# Design review: a minibinder for a DAC domain-containing protein

A proline, the second of an adjacent pair, marks a surface loop of the target, a DAC domain-containing protein. Nearby runs a helix bearing both nonpolar and acidic side chains.

Target sequence: MSKMTPDQKAEILSTLRDLHGEPIPFHPLILVFSTGKVSSDECVPMLREPMPPTGAIFSKQITVLLREAVHINPSIHDGAIIFTRKTADDDYHLVSWSMRIISKTALADAVPNLGSAHNSALALSLAREVDCCCILSKGSVSFFERGSMHVEAKE

Starting binder, 74 residues: MLTEKQKEELYKELFDKIYEANVKGFSSEEIGAIFREISKKYVPDGIKDDQYTASFIQFKARRFALEEKKRRAQ

A model of the two together, with the target as the first chain:
């Protein structure tokens, strides 16, 4: 339904490249960007206590907040972080930590040698409310949109 | 646009109120309401220029509050 403009996509990718160039507190970092609430059929919370705050806008400074989140609970490294906006004109705000992707939107073919996190993100990128998914790994940034994966290797 | 003194007052009030709310076990919705109320007090149109710093203060307040609650439980 909602679709990122080319400028919005470029801005997200630029931010992800900046984040990837910084020492972040954990890998992989799994991010989900949605317009509207992601269905509980697609993602469910993992049990974490205590949980870090929500509401932060997605920006280049998120790395500092990730470090604070780890100080609150190191287990937060596991699972996806969901950023949501109300409309295509709004900023993305962090709404959930440590979400397990359980997407029932399955792809016809699994990608050989692709890890479970990448396969999950790929499947989730087909969900109606999901604009894109991103995975920051030590050696690459993976961007998933509508069942397609684009990978930028760290050079 | 806030002066440096106004920023200090904003950040101090945010920390103190959000810390206290976390120690008292307020819900995320209640804490969010406190954040918005204080922010509008200093910047009626929102705190766009200070959005990152305000978020960081919220994280700090929660972390310190959780540490205090843990200490009280010992």
């Amino acid at each position: 339904m909602s679709k990122m403009t080319p400028d919005q996509k470029a801005e997200i990718l630029s931010t992800l490249r900046d984040l990837h160039g910084e020492p972040i507190p954990f890998h992989p970092l799994i991010l989900v960007f949605s317009t509207g609430k992601v269905s509980s059929d697609e993602c469910v919370p993992m049990l974490r206590e205590p949980m870090p705050p929500t509401g932060a806008i997605f920006s280049k400074q998120i790395t500092v907040l990730l470090r604070e989140a780890v100080h609150i609970n190191p287990s937060i490294h596991d699972g996806a972080i969901i950023f949501t906006r109300k409309t295509a004109d709004d900023d993305y705000h962090l709404v959930s930590w440590s979400m397990r992707i359980i997407s029932k939107t399955a792809l016809a073919d699994a990608v050989p040698n692709l890890g479970s996190a990448h396969n999950s993100a790929l499947a989730l990128s087909l969900a109606r409310e999901v604009d894109c998914c991103c995975i920051l790994s030590k050696g690459s940034v993976s961007f998933f949109e509508r069942g397609s994966m684009h990978v930028e290797a760290k050079e | 646009m806030l002066t440096e003194k106004q920023k200090e007052e904003l950040y101090k009030e945010l920390f103190d109120k959000i810390y206290e709310a976390n120690v008292k076990g307020f819900s995320s919705e209640e804490i969010g309401a406190i954040f918005r109320e204080i922010s509008k007090k200093y910047v009626p149109d929102g705190i766009k220029d200070d959005q990152y710093t305000a978020s960081f203060i919220q994280f700090k307040a929660r972390r310190f509050a959780l540490e205090e609650k843990k200490r009280r439980a010992q």

Every effect below comes from comparing predicted complexes, so structures and outcomes alike are computed rather than measured. Each mutant is made from, and compared with, the best design so far, called the parent. Target residues are labelled as such, and all others are the binder's.

## The surface of helices 2 and 3

The starting design has no reliable modelled placement on the target, so its residues have no assignable contacts. The first mutant, I31T+Y52D, puts smaller, more polar side chains into helices 2 and 3. For this variant, the predicted strength of binding shrinks. Its placement is also uncertain, leaving no contacts to explain the loss.

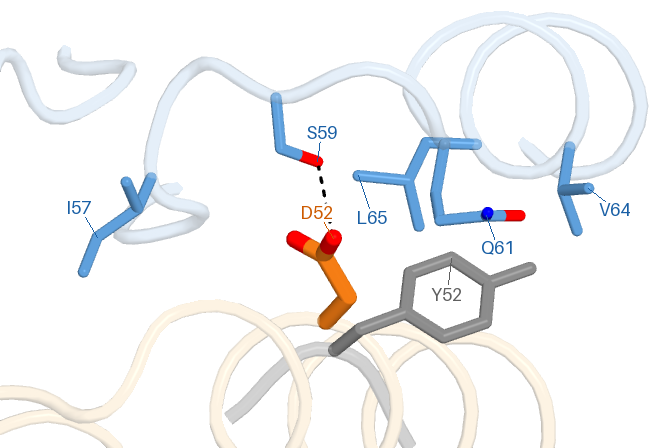
Y52D is shown with the old side chain in gray, the new one in orange, and target I57, S59, Q61, V64 and L65 in blue. In every panel, a dashed line is a polar contact in that particular model; a bond that most other predictions lack is treated as absent in the text.

Y52L+F59L trades two aromatic rings on helix 3 for leucines. If it is engineered into this binder, the target is expected to find it a looser partner. Lost nonpolar surface may matter, but there is no dependable complex to check.

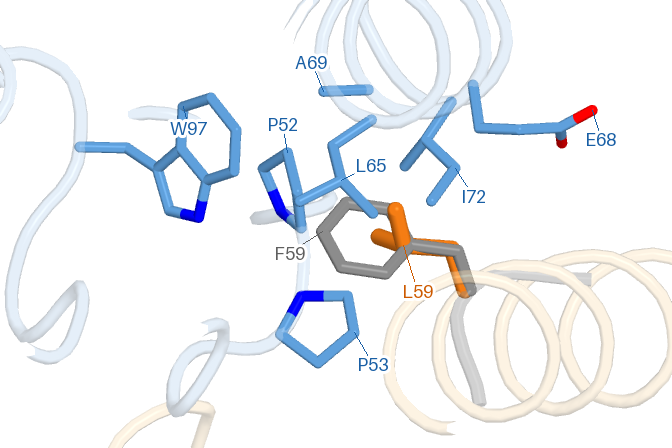
F59L appears with target P52, P53, L65, E68, A69, I72 and W97.

Y52N+Q58E brings a small amide and an acid to helix 3. It is predicted to make the binder neither tighter nor looser than the parent. The placement stays unresolved, and the parent is kept.

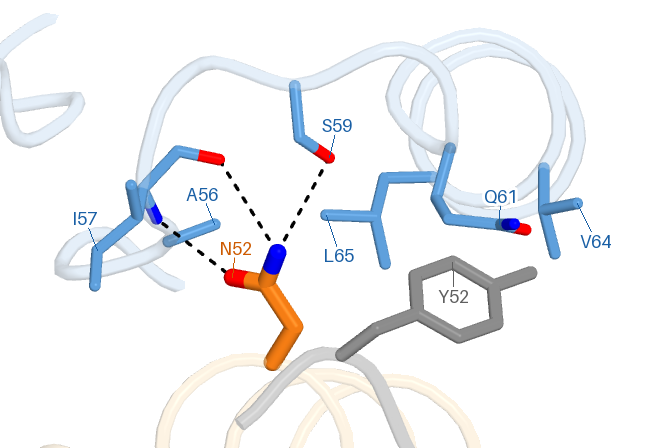
Y52N appears with target A56, I57, S59, Q61, V64 and L65.

S55E+R63E adds two acids to the same helix, one replacing a positive charge. After these changes, the binder is predicted to bind more loosely. Negative charge could be unwelcome here, though no contacts are available to support that.

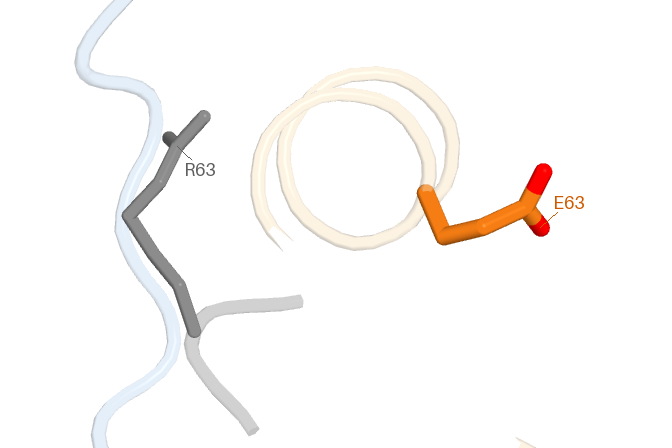
R63E is shown with the old binder laid onto the new pose and no target residue near enough to draw.

Q58M+L66M places two flexible methionines on helix 3. For this variant, computed binding weakens. The model again settles on no arrangement, so the cause is unknown.

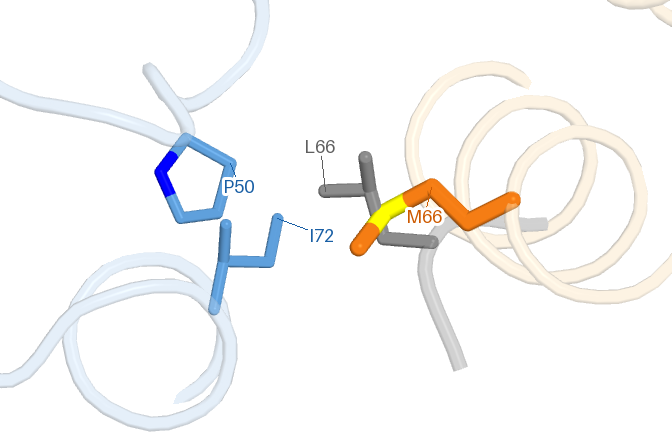
L66M appears with target P50 and I72.

G32N+F56L gives a helix 2 glycine a side chain and replaces a helix 3 ring with leucine. With both built in, the target is predicted to find the binder a far tighter partner, and this mutant becomes the parent. The complex is now well defined: L56 rests against target L65, while N32 just grazes target T54. Leucine may fit against the target helix where a rigid ring cannot, but neither change is tested alone.

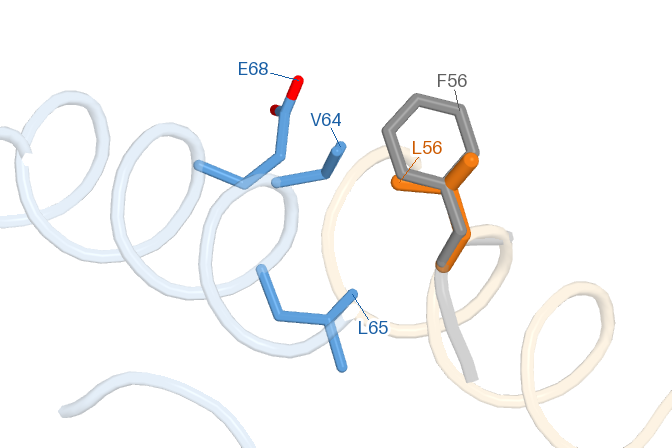
F56L appears with target V64, L65 and E68.

## The target helix and the proline loop

Y52I+K60D alters two residues facing the target helix. Y52 lies against target Q61, V64 and L65, and K60 forms a salt bridge with target E68. The pair is expected to make a tighter binder than the parent, and is carried forward.

I52 keeps target Q61 and now meets target I57 and S59. Elsewhere, K48 gains a salt bridge to target E11, D49 hydrogen-bonds to target Q61 and L56 reaches target V64, while R63 leaves target H71. D60 sits near the like charge of target E68, which should be unfavorable. Better seating around the compact isoleucine may outweigh that cost.

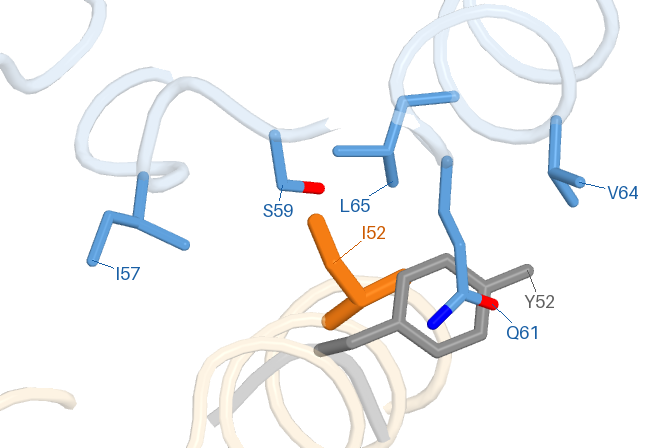
Y52I appears with target I57, S59, Q61, V64 and L65.

Q58M+R62F replaces two residues that lean on target P53, the second proline of the pair. Q58 also hydrogen-bonds to the backbone of target T54, and R62 to that of target M51. After these changes, the binder is expected to bind far more loosely. It no longer has a defined placement. Neither new side chain can supply those hydrogen bonds, and the ring may also crowd the loop.

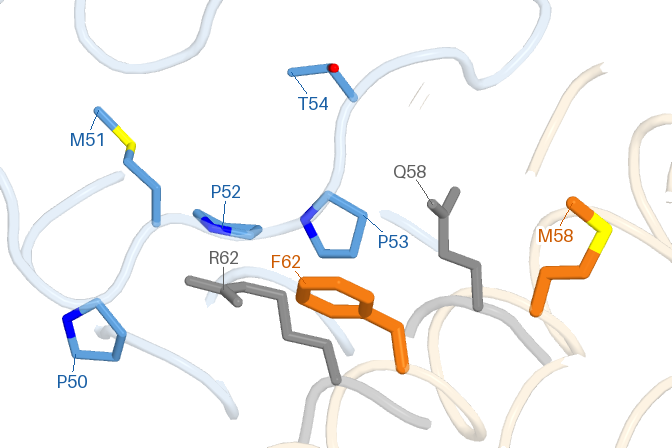
Q58M+R62F is laid onto the parent's pose beside target P50, M51, P52, P53 and T54.

D49E+F59R lengthens the acid bonded to target Q61 and replaces the ring nestled among target P52, P53, L65, E68, A69, I72 and W97. For this variant, predicted binding falls sharply. No trustworthy complex remains. Burying a charged arginine in a mostly nonpolar pocket is a plausible cause, although D49E may contribute.

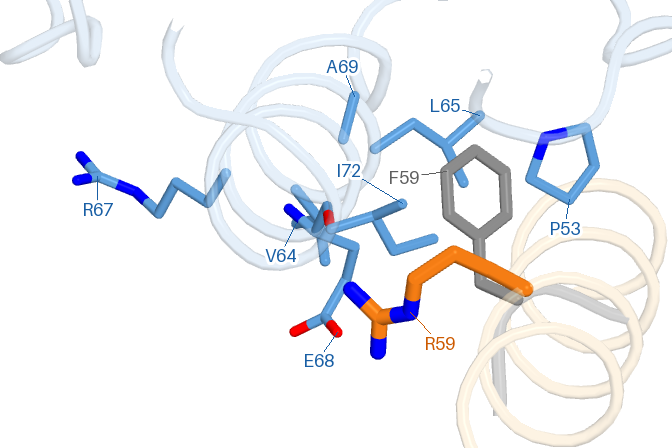
F59R is laid onto the parent's pose beside target P53, V64, L65, R67, E68, A69 and I72.

## Along the loop, from target P50 to I57

Q51L+R62V makes two polar positions nonpolar. Q51 touches target I57, while R62 lies on target P53 and bonds to the backbone of target M51. If these changes are made, the target is expected to find the binder a tighter partner, so this mutant is the new parent.

L51 and V62 retain the contacts with target I57 and P53, respectively, and the backbone bond is gone. Aliphatic side chains probably suit these hydrocarbon surfaces better. The arginine's hydrogen bond appears dispensable, so its loss alone is unlikely to explain Q58M+R62F.

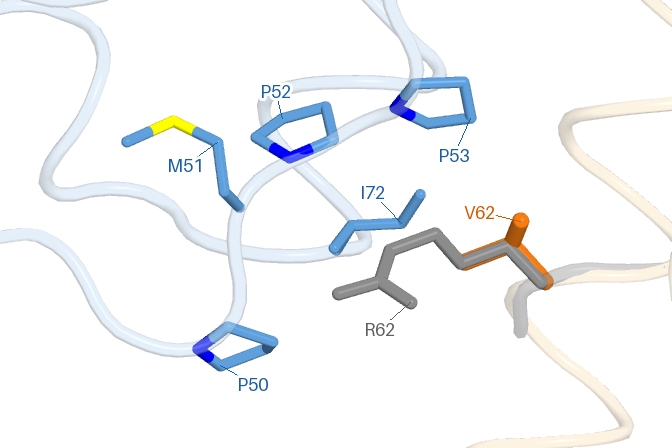
R62V appears with target P50, M51, P52, P53 and I72.

S55F+Q58F installs rings where S55 meets target L65 and Q58 meets target P53. It is predicted to make the binder far looser than the parent. The model can no longer place it with confidence. These closely apposed surfaces may lack room for phenylalanine, however nonpolar they are.

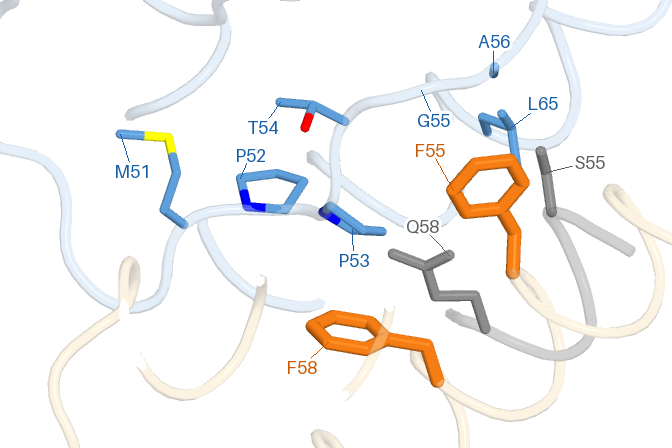
S55F+Q58F appears with target M51, P52, P53, T54, G55, A56 and L65.

Y11K+V62M changes a helix 1 tyrosine with no consistent target contact, along with the valine on target P53. After these changes, the binder is predicted to hold the target more loosely.

K11 finds no steady partner, while M62 extends from target P53 to I72. N32 gains a hydrogen bond to the backbone of target T54, F35 meets target P53, and K48 meets target D91. However, I52 loses target I57, S55 loses target L65, and Q58 loses target P53. The longer methionine may nudge helix 3 out of its seat, or Y11K may disturb the binder's own fold.

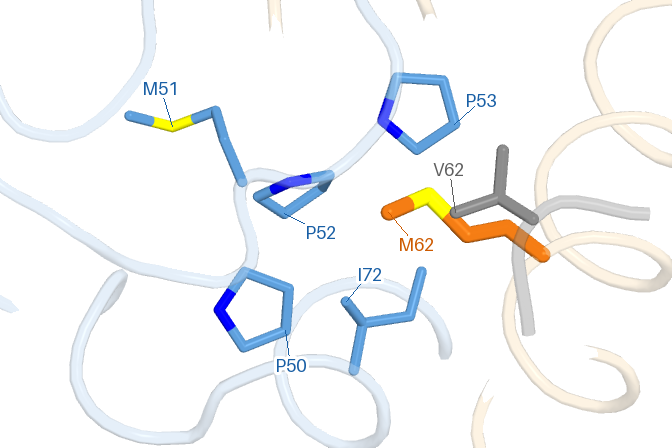
V62M appears with target P50, M51, P52, P53 and I72.

N22L+I52A alters another helix 1 residue without a steady target contact and trims the isoleucine lying against target I57 and Q61. For this variant, computed binding drops steeply. Its position on the target becomes uncertain. Alanine is probably too short to fill the isoleucine's space, though an effect of N22L cannot be excluded.

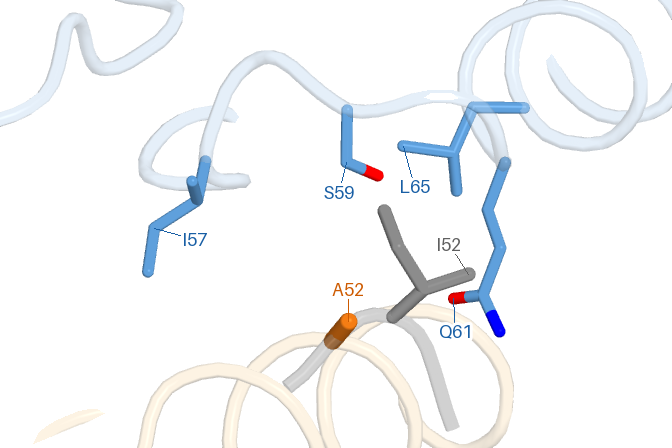
I52A appears with target I57, S59, Q61 and L65.

D49E+Q58R lengthens both the residue bonded to target Q61 and one resting on target P53. With this pair in place, the target is predicted to find the binder a looser partner. R58 keeps target P53 and adds a hydrogen bond to the backbone of target T54, but E49 has no lasting contact. The extra methylene may carry the acid out of register with target Q61, a loss the new bond does not seem to repay.

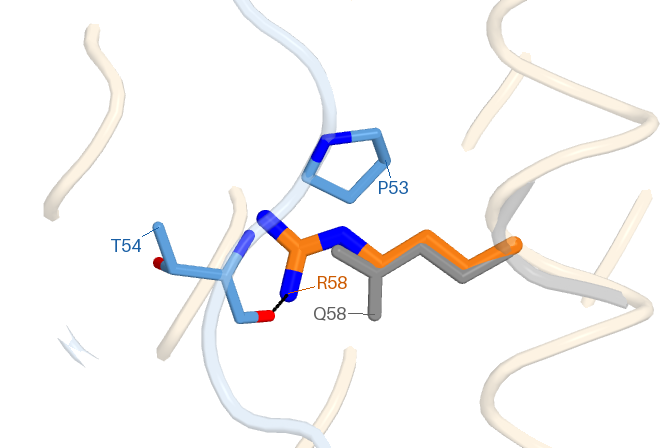
Q58R appears with target P53 and T54.

L51F+V62L enlarges the side chains on target I57 and P53, respectively. It is expected to yield a far looser binder than the parent. F51 still touches target I57, and L62 reaches target I72 as well as P53. F35 gains target G55, while I52 trades target I57 for L65. As with the M62 mutant, added bulk may shift helix 3, but these modest rearrangements do not fully explain so large a loss.

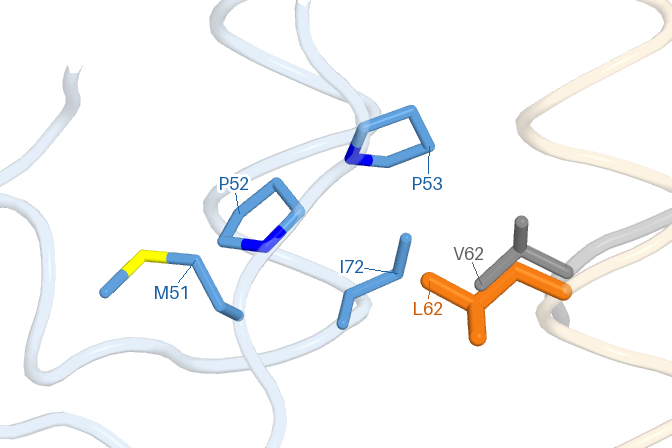
V62L appears with target M51, P52, P53 and I72.

F59L+V62L changes the valine on target P53 and the ring enclosed by target P52, P53, L65, E68, A69 and I72. Afterward, the binder is predicted to bind far more loosely. No reliable placement survives. Leucine may underfill the pocket, but V62L is shared with the preceding mutant, so the loss cannot be assigned to F59L alone.

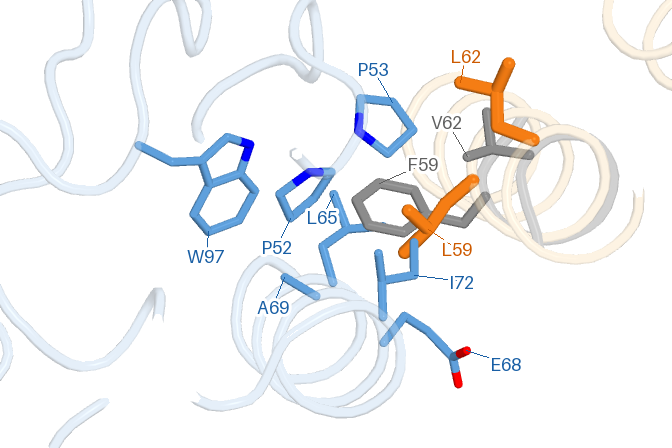
F59L+V62L is laid onto the parent's pose beside target P52, P53, L65, E68, A69, I72 and W97.

## The whole interface

The best design of the series carries G32N+F56L, Y52I+K60D and Q51L+R62V. It is predicted to bind far more tightly than the start, through a confidently modelled interface.

Final binder: MLTEKQKEELYKELFDKIYEANVKGFSSEEINAIFREISKKYVPDGIKDDLITASLIQFDAVRFALEEKKRRAQ

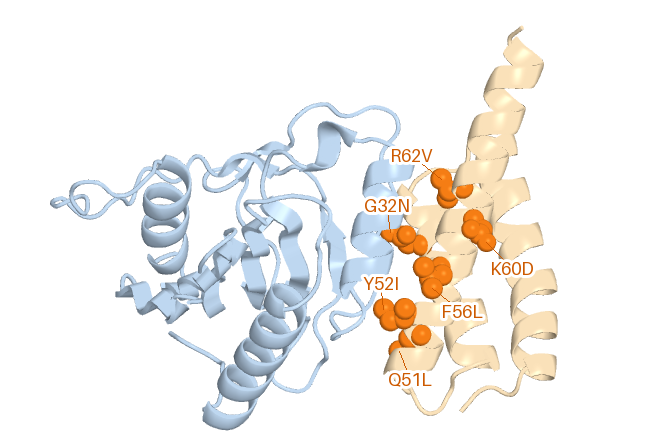
The final complex shows the target in pale blue and the binder in pale orange, with side chains that differ from the start as orange spheres.

The predictions favor a binder that lays helix 3 against both the target's proline loop and the neighboring helix. At the center, they favor aromatic F59, set between target P52 and P53 on one side and target L65, E68, A69 and I72 on the other. Around it, they favor moderately sized aliphatic residues: L51 and I52 on target I57, L56 on target V64 and L65, V62 on target P53, and L66 on target P50. Small S55 fits against target L65, and Q58 lies beside target P53.

Polar residues complete the modelled interface, with hydrogen bonds from N32 to target T54, K48 to the backbone of target F58, and the short acid D49 to target Q61. D60 is a doubtful feature to copy, since it arrives together with I52 and sits near the like charge of target E68.

Because every mutant pairs two changes, preferences at single positions remain inferences. Within that limit, the predictions argue against shrinking or charging F59, cutting I52 to alanine, lengthening D49, and placing rings at 51, 55, 56, 58 or 62. They also favor valine over longer side chains at 62, even when those reach more of the target.